The target is the FKBP-type PPIase domain of trigger factor from Leifsonia xyli subsp. xyli: GDFAQIDLVAEIGGEEVDTAANISYEIGSGELIEGIDEALDTLTAGETTTFEAPLMGGDHEGENAQITVTLNAVKERELP

The starting design is a 72-residue minibinder: SKRVEEMFNPFMRIILMDPEFARRFSKVSEKKREEYKEEIRKIIRKDPGNYFTNLNKAHKKLEKLLKEAENQ

Co-folded model of the target and the binder:
Amino acid sequence: GDFAQIDLVAEIGGEEVDTAANISYEIGSGELIEGIDEALDTLTAGETTTFEAPLMGGDHEGENAQITVTLNAVKERELP
Amino acid sequence: SKRVEEMFNPFMRIILMDPEFARRFSKVSEKKREEYKEEIRKIIRKDPGNYFTNLNKAHKKLEKLLKEAENQ
């Protein structure tokens, strides 16, 4: 798979509880958070969408959060 | 603990998805690889509260450690 460079914001009750900028993520891997591959399927570079998912860890593990994902870039996997 | 490993394992998979990081990580000694993994576990143990934030901290820490090893 291709790699996405993404920004993430997680909110519960309208308050930001977690955030990350410019993470490299392999599209289709299923590793980061439930629903992210489906959300990324709706985006081209520069676009943002919001979906709901249970947080994977931390103080809010298992709580549903509103996740805002911005697709900054898509890069193809290059073979060595 | 089980909780630390539950974050640590996916963090390592996500960080090493980047082929450049995977290559650089594979070039250091086994002793250094284990030391670097422990540094990431320490980040998680100190503040397990923010999953995305800790992933970023772990990624930046590994980059710093690899740069230091490469400058030796």
């Amino acid at each position: 798979g291709d790699f996405a460079q993404i920004d993430l914001v997680a909110e519960i009750g309208g308050e930001e509880v977690d955030t990350a900028a410019n993470i490299s993520y392999e599209i289709g891997s299923g590793e980061l958070i439930e629903g992210i591959d489906e959300a990324l399927d709706t985006l081209t570079a520069g676009e943002t969408t919001t979906f709901e998912a249970p947080l994977m860890g931390g103080d809010h593990e298992g709580e549903n959060a509103q996740i805002t994902v911005t697709l900054n870039a898509v890069k193809e996997r290059e073979l060595p | 603990s089980k909780r630390v490993e539950e974050m640590f394992n996916p963090f390592m998979r996500i960080i090493l998805m980047d082929p450049e990081f995977a290559r650089r990580f594979s070039k250091v000694s086994e002793k250094k690889r284990e030391e670097y993994k422990e540094e990431i576990r320490k980040i998680i143990r100190k503040d397990p509260g923010n999953y995305f934030t800790n992933l970023n901290k772990a990624h930046k820490k590994l980059e710093k450690l690899l740069k230091e090893a490469e400058n030796q």

The site combines target strands, including the stretch from V17 to E26, with target loops around E31 and G57. It mixes hydrophobic side chains, acidic groups and exposed backbone, and the binder meets it mainly with helices 1 and 4. All structures and binding effects described here are computed predictions, not measurements.

Each variant is built on the working design, the best one so far, and compared with it. Residues belong to the binder unless marked as the target's.

## G49->K + N56->I

Problem: Loop residue G49 makes a backbone hydrogen bond with target D59, and N56 in helix 4 rests against target A20. What do lysine and isoleucine do here?

Solution: The modelled interface deteriorates, and neither substitution is kept. No reliable pose emerges. The loop may need glycine's flexibility, or branched isoleucine may fit poorly, but the effects cannot be separated.

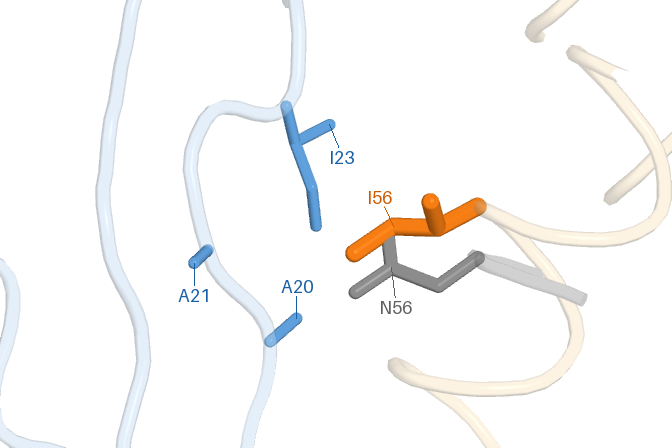
N56->I near target A20, A21 and I23, with the old side chain gray, the new one orange and target residues blue. Each close-up shows one of several predicted models, with close polar atoms joined by dashes; the text goes by what most predictions agree on, which may be fewer bonds.

## T53->S

Problem: T53 in helix 4 hydrogen-bonds to target D18 and the backbone of target T19. Does its methyl group matter?

Solution: Binding is about as likely, by the model, and T53 stays. Serine bonds to both target residues through its backbone, which may explain the tolerance.

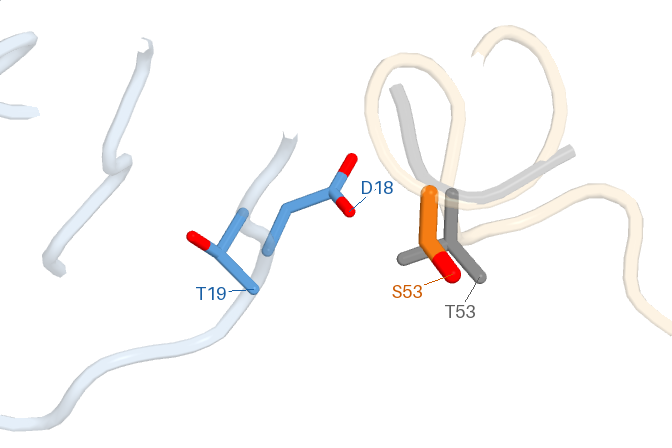
T53->S beside target D18 and T19.

## F52->K

Problem: F52 in helix 4 nestles among target L8, A10, D18, T19, A20 and I33, and its backbone bonds to target D18. How does lysine compare?

Solution: This variant is less likely to bind, by the model, so F52 remains. Its placement is uncertain, but burying a charge in this largely hydrophobic patch is probably costly.

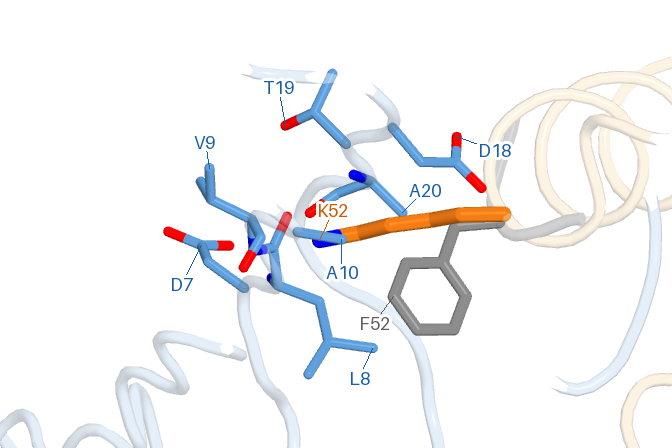
F52->K laid onto the earlier design's pose, with target D7, L8, V9, A10, D18, T19 and A20.

## P10->K

Problem: P10 in helix 1 has no consistent contact with the target. What happens with a long, positive side chain?

Solution: The modelled interface is about as good, and P10 stays. K10 bonds to the backbone of target E31, while Y51 gains packing and a hydrogen bond with target L32. Why these additions bring no benefit is unclear.

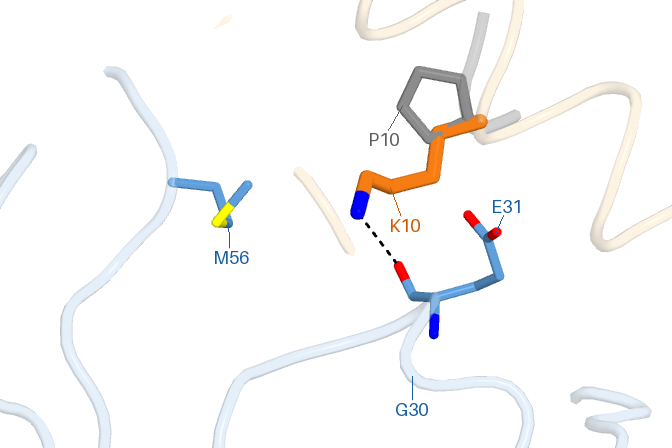
P10->K near target G30, E31 and M56.

## N50->L + L55->E

Problem: Loop residue N50 grazes target V17, D18 and G58, while L55 in helix 4 leans on target I23. What if the first turns hydrophobic and the second acidic?

Solution: By the model, binding becomes less likely, and the pair is dropped. There is no dependable pose. Glutamate plausibly suits target I23 poorly, though either substitution could be responsible.

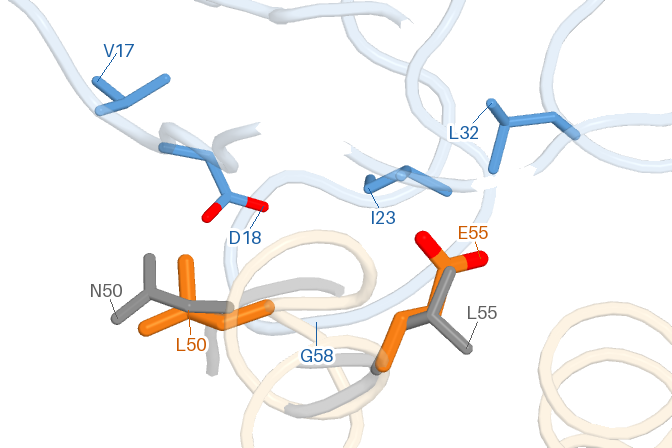
N50->L + L55->E laid onto the earlier design's pose, with target V17, D18, I23, L32 and G58.

## L55->M

Problem: Can methionine, also hydrophobic, take over L55's contact with target I23?

Solution: The modelled interface deteriorates, so leucine stays. The binder cannot be placed with confidence. Leucine's compact, branched shape may matter here as well as its hydrophobicity.

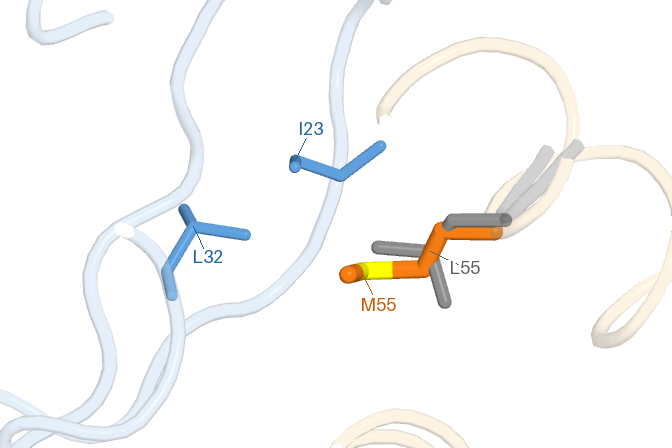
L55->M beside target I23 and L32.

## M17->E

Problem: M17 in helix 1 lies against target E26 and E31. How does a glutamate fare between them?

Solution: The variant is about equally likely to bind, by the model, and is not adopted. E17 sits near both negative charges, F52 and N56 lose target A20, and P19 gains target R77. These contacts do not readily explain the unchanged result.

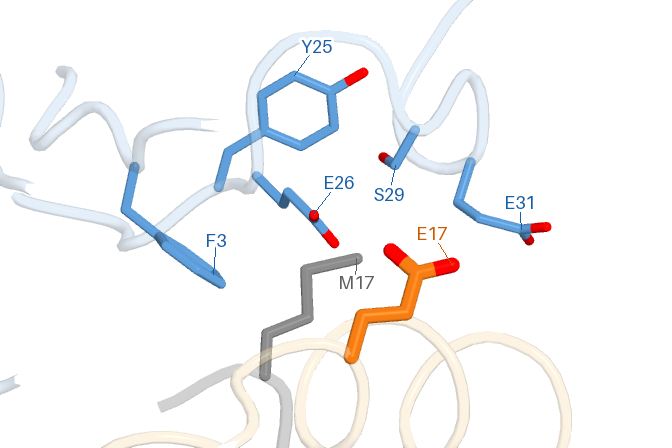
M17->E among target F3, Y25, E26, S29 and E31.

## N50->K

Problem: N50 only brushes target V17, D18 and G58. What does lysine do in this loop?

Solution: The modelled interface improves, and K50 enters the working design. It hydrogen-bonds to the backbone of target V17 and lies against target D18, although F52 loses target A20. Lysine's reach and positive charge probably suit this acidic strand.

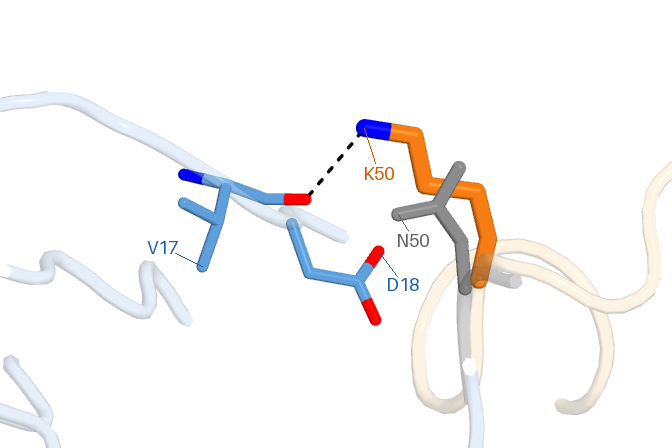
N50->K beside target V17 and D18.

## F52->L

Problem: F52 now contacts target L8 and D18, with a backbone bond to the latter. Is leucine equivalent to the aromatic ring?

Solution: The model makes this variant less likely to bind, and F52 is retained. Leucine keeps those contacts and adds target T19, with which T53 gains a backbone bond. Meanwhile N56 replaces L55 against target I23, suggesting that the smaller side chain seats helix 4 differently.

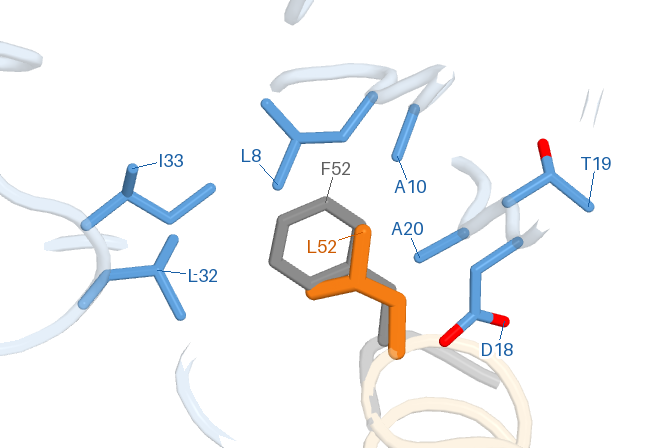
F52->L among target L8, A10, D18, T19, A20, L32 and I33.

## I14->T + Y51->H

Problem: I14 in helix 1 touches target E31 and L32. Y51 in helix 4 covers target M56 and G57, and its backbone bonds to target D18. What follows when both shrink?

Solution: The modelled interface deteriorates, leaving the working design unchanged. No trustworthy pose is available. Both replacements offer less hydrophobic surface, a plausible cause that cannot be assigned to either alone.

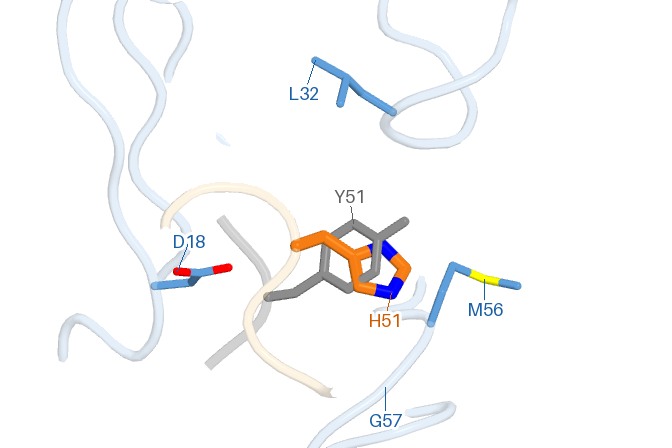
Y51->H near target D18, L32, M56 and G57.

## P48->T

Problem: Loop residue P48 skims target G58 and D59. Does replacing its rigid ring make a difference?

Solution: The modelled interface holds steady, and P48 stays. Threonine makes the same glancing contacts, so this side chain probably contributes little.

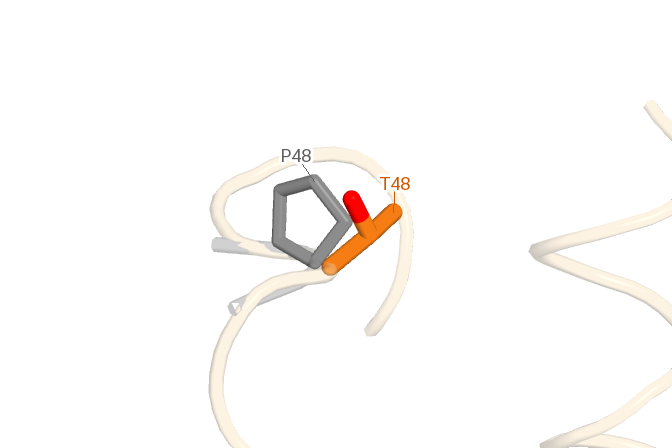
P48->T, with no target residue close enough to be drawn.

## R3->N + I14->K

Problem: In helix 1, R3 lightly touches target G58 and D59, while I14 sits against target E31 and L32. What does moving a positive charge from position 3 to 14 do?

Solution: Binding is far less likely, by the model, and both substitutions are discarded. No convincing pose results. Lysine may be a poor partner for hydrophobic target L32, but this pair alone cannot establish that.

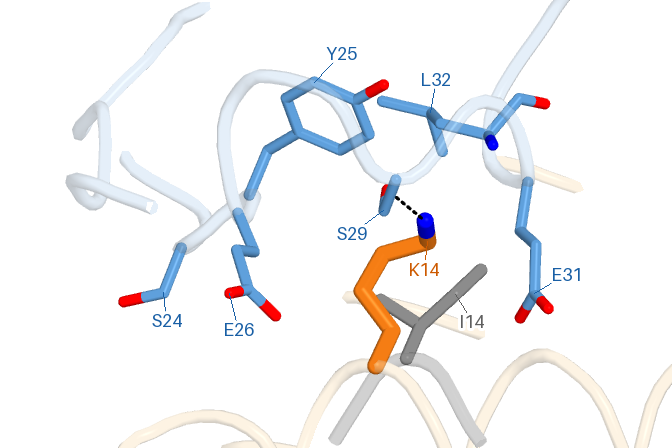
I14->K near target S24, Y25, E26, S29, E31 and L32.

## D18->Q

Problem: The binder's own D18, in the loop after helix 1, rests on target F3. How does a longer, neutral side chain compare?

Solution: The variant is more likely to bind, by the model, and becomes the working design. Q18 keeps the contact with target F3 and adds a hydrogen bond to target S24. Extra reach probably helps, as may removing a negative charge near an acidic surface.

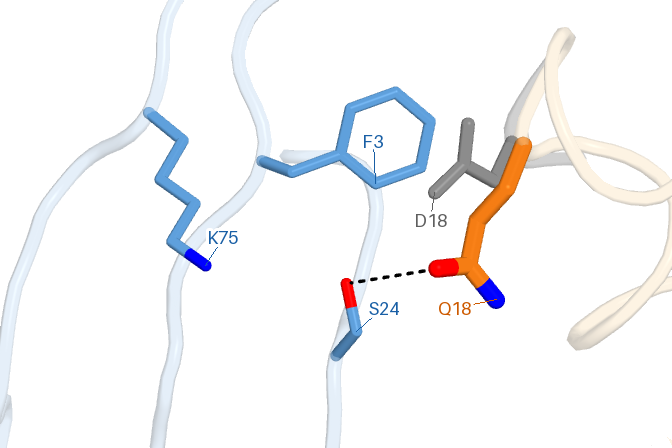
D18->Q near target F3, S24 and K75.

## R13->A + Q18->I

Problem: R13 in helix 1 forms a salt bridge with target E31, and Q18 engages target F3 and S24. What if both become nonpolar?

Solution: The modelled interface deteriorates sharply, so R13 and Q18 remain. A13 scarcely reaches target E31, and I18 touches target F3 but loses the hydrogen bond. Losing both polar links probably outweighs a new contact between H59 and target S24, though their shares are unknown.

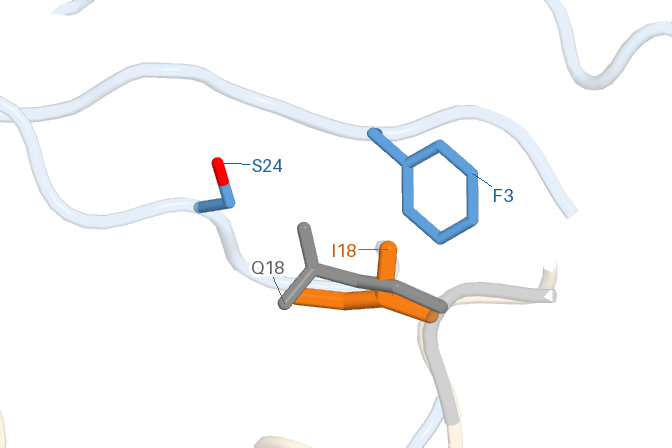
Q18->I beside target F3 and S24.

## M17->R

Problem: M17 now lies against target S29 and E31. What is the effect of a positive charge here?

Solution: The modelled interface improves, and R17 is carried forward. It contacts target S29 and forms a salt bridge with target E26. That pairing probably supplies the gain, although the tolerance of glutamate shows that charge alone does not govern this position.

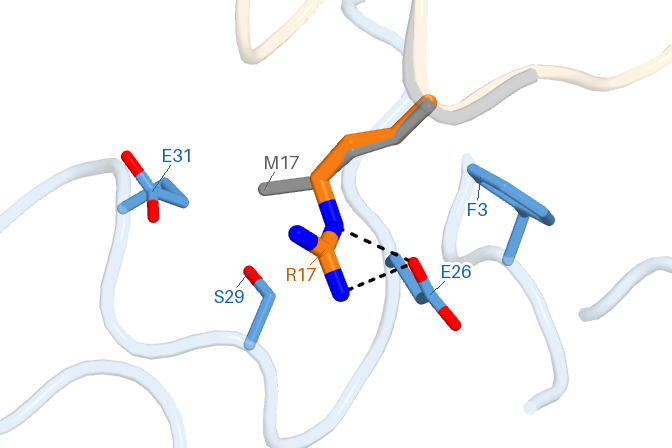
M17->R among target F3, E26, S29 and E31.

## N56->A + H59->Q

Problem: In helix 4, N56 touches target A20 and bonds to the backbone of target A21, while H59 has no lasting contact. How do alanine and glutamine fare?

Solution: By the model, binding becomes more likely, and both join the working design. A56 still meets target A20, Q59 hydrogen-bonds to the backbone of target N22 and S24, and F52 regains target A10. The helix may settle better against the strand, but neither substitution can be credited separately.

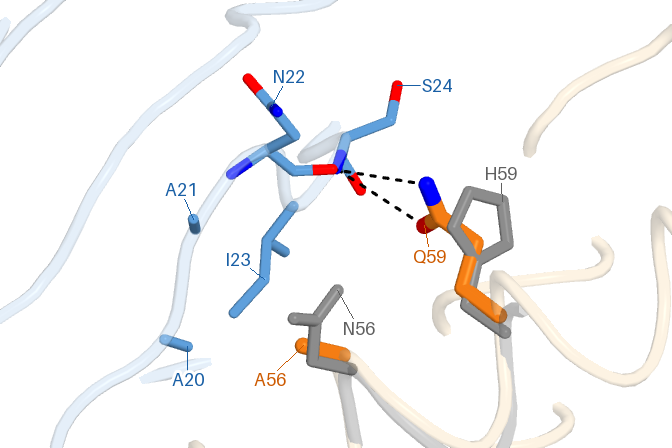
N56->A + H59->Q along target A20, A21, N22, I23 and S24.

## R3->N

Problem: R3 now forms a salt bridge with target D59. What does asparagine do on its own?

Solution: The modelled interface is of much the same quality, and R3 stays. N3 makes no persistent contact, so the bridge appears dispensable. This points toward I14->K as the cause of the earlier pair's large decline, although the surrounding design has since changed.

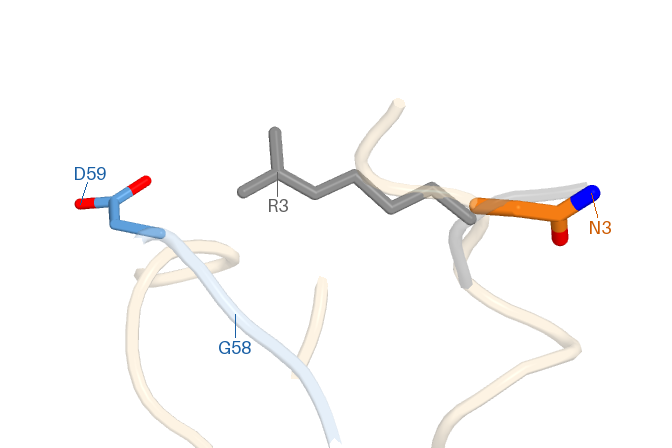
R3->N near target G58 and D59.

## The final design and what the target wants

The best design overall is: SKRVEEMFNPFMRIILRQPEFARRFSKVSEKKREEYKEEIRKIIRKDPGKYFTNLAKAQKKLEKLLKEAENQ

It carries M17->R + D18->Q + N50->K + N56->A + H59->Q and is far more likely to bind than the starting design, by the model, with a confidently predicted interface.

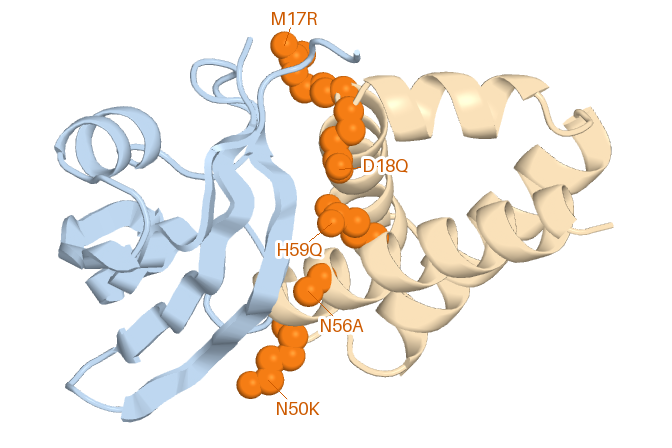
The final complex, with the target pale blue, the binder pale orange and side chains that differ from the start as orange spheres.

The predictions favor a hydrophobic center with specific shapes: aromatic F52 against target L8, A10 and I33, and branched L55 against target I23. I14 on target L32 and Y51 on target M56 also appear worth keeping, though that evidence comes from paired substitutions.

Around this center, they favor long polar side chains. Positive R13, R17 and K50 meet target E31, E26 and D18, respectively, while glutamines at 18 and 59 offer hydrogen bonds around target S24. Q59 is supported only together with a small alanine at 56. The backbone of G49 and of Y51 to T53 adds further hydrogen bonds, and positions 3, 10, 48 and 53 tolerate the substitutions tried.

The predictions argue against lysine or leucine at 52, methionine at 55, and removing the polar links at 13 and 18 together. Less directly, they discourage charges at 14 and 55, and replacing G49 while placing a branched residue at 56.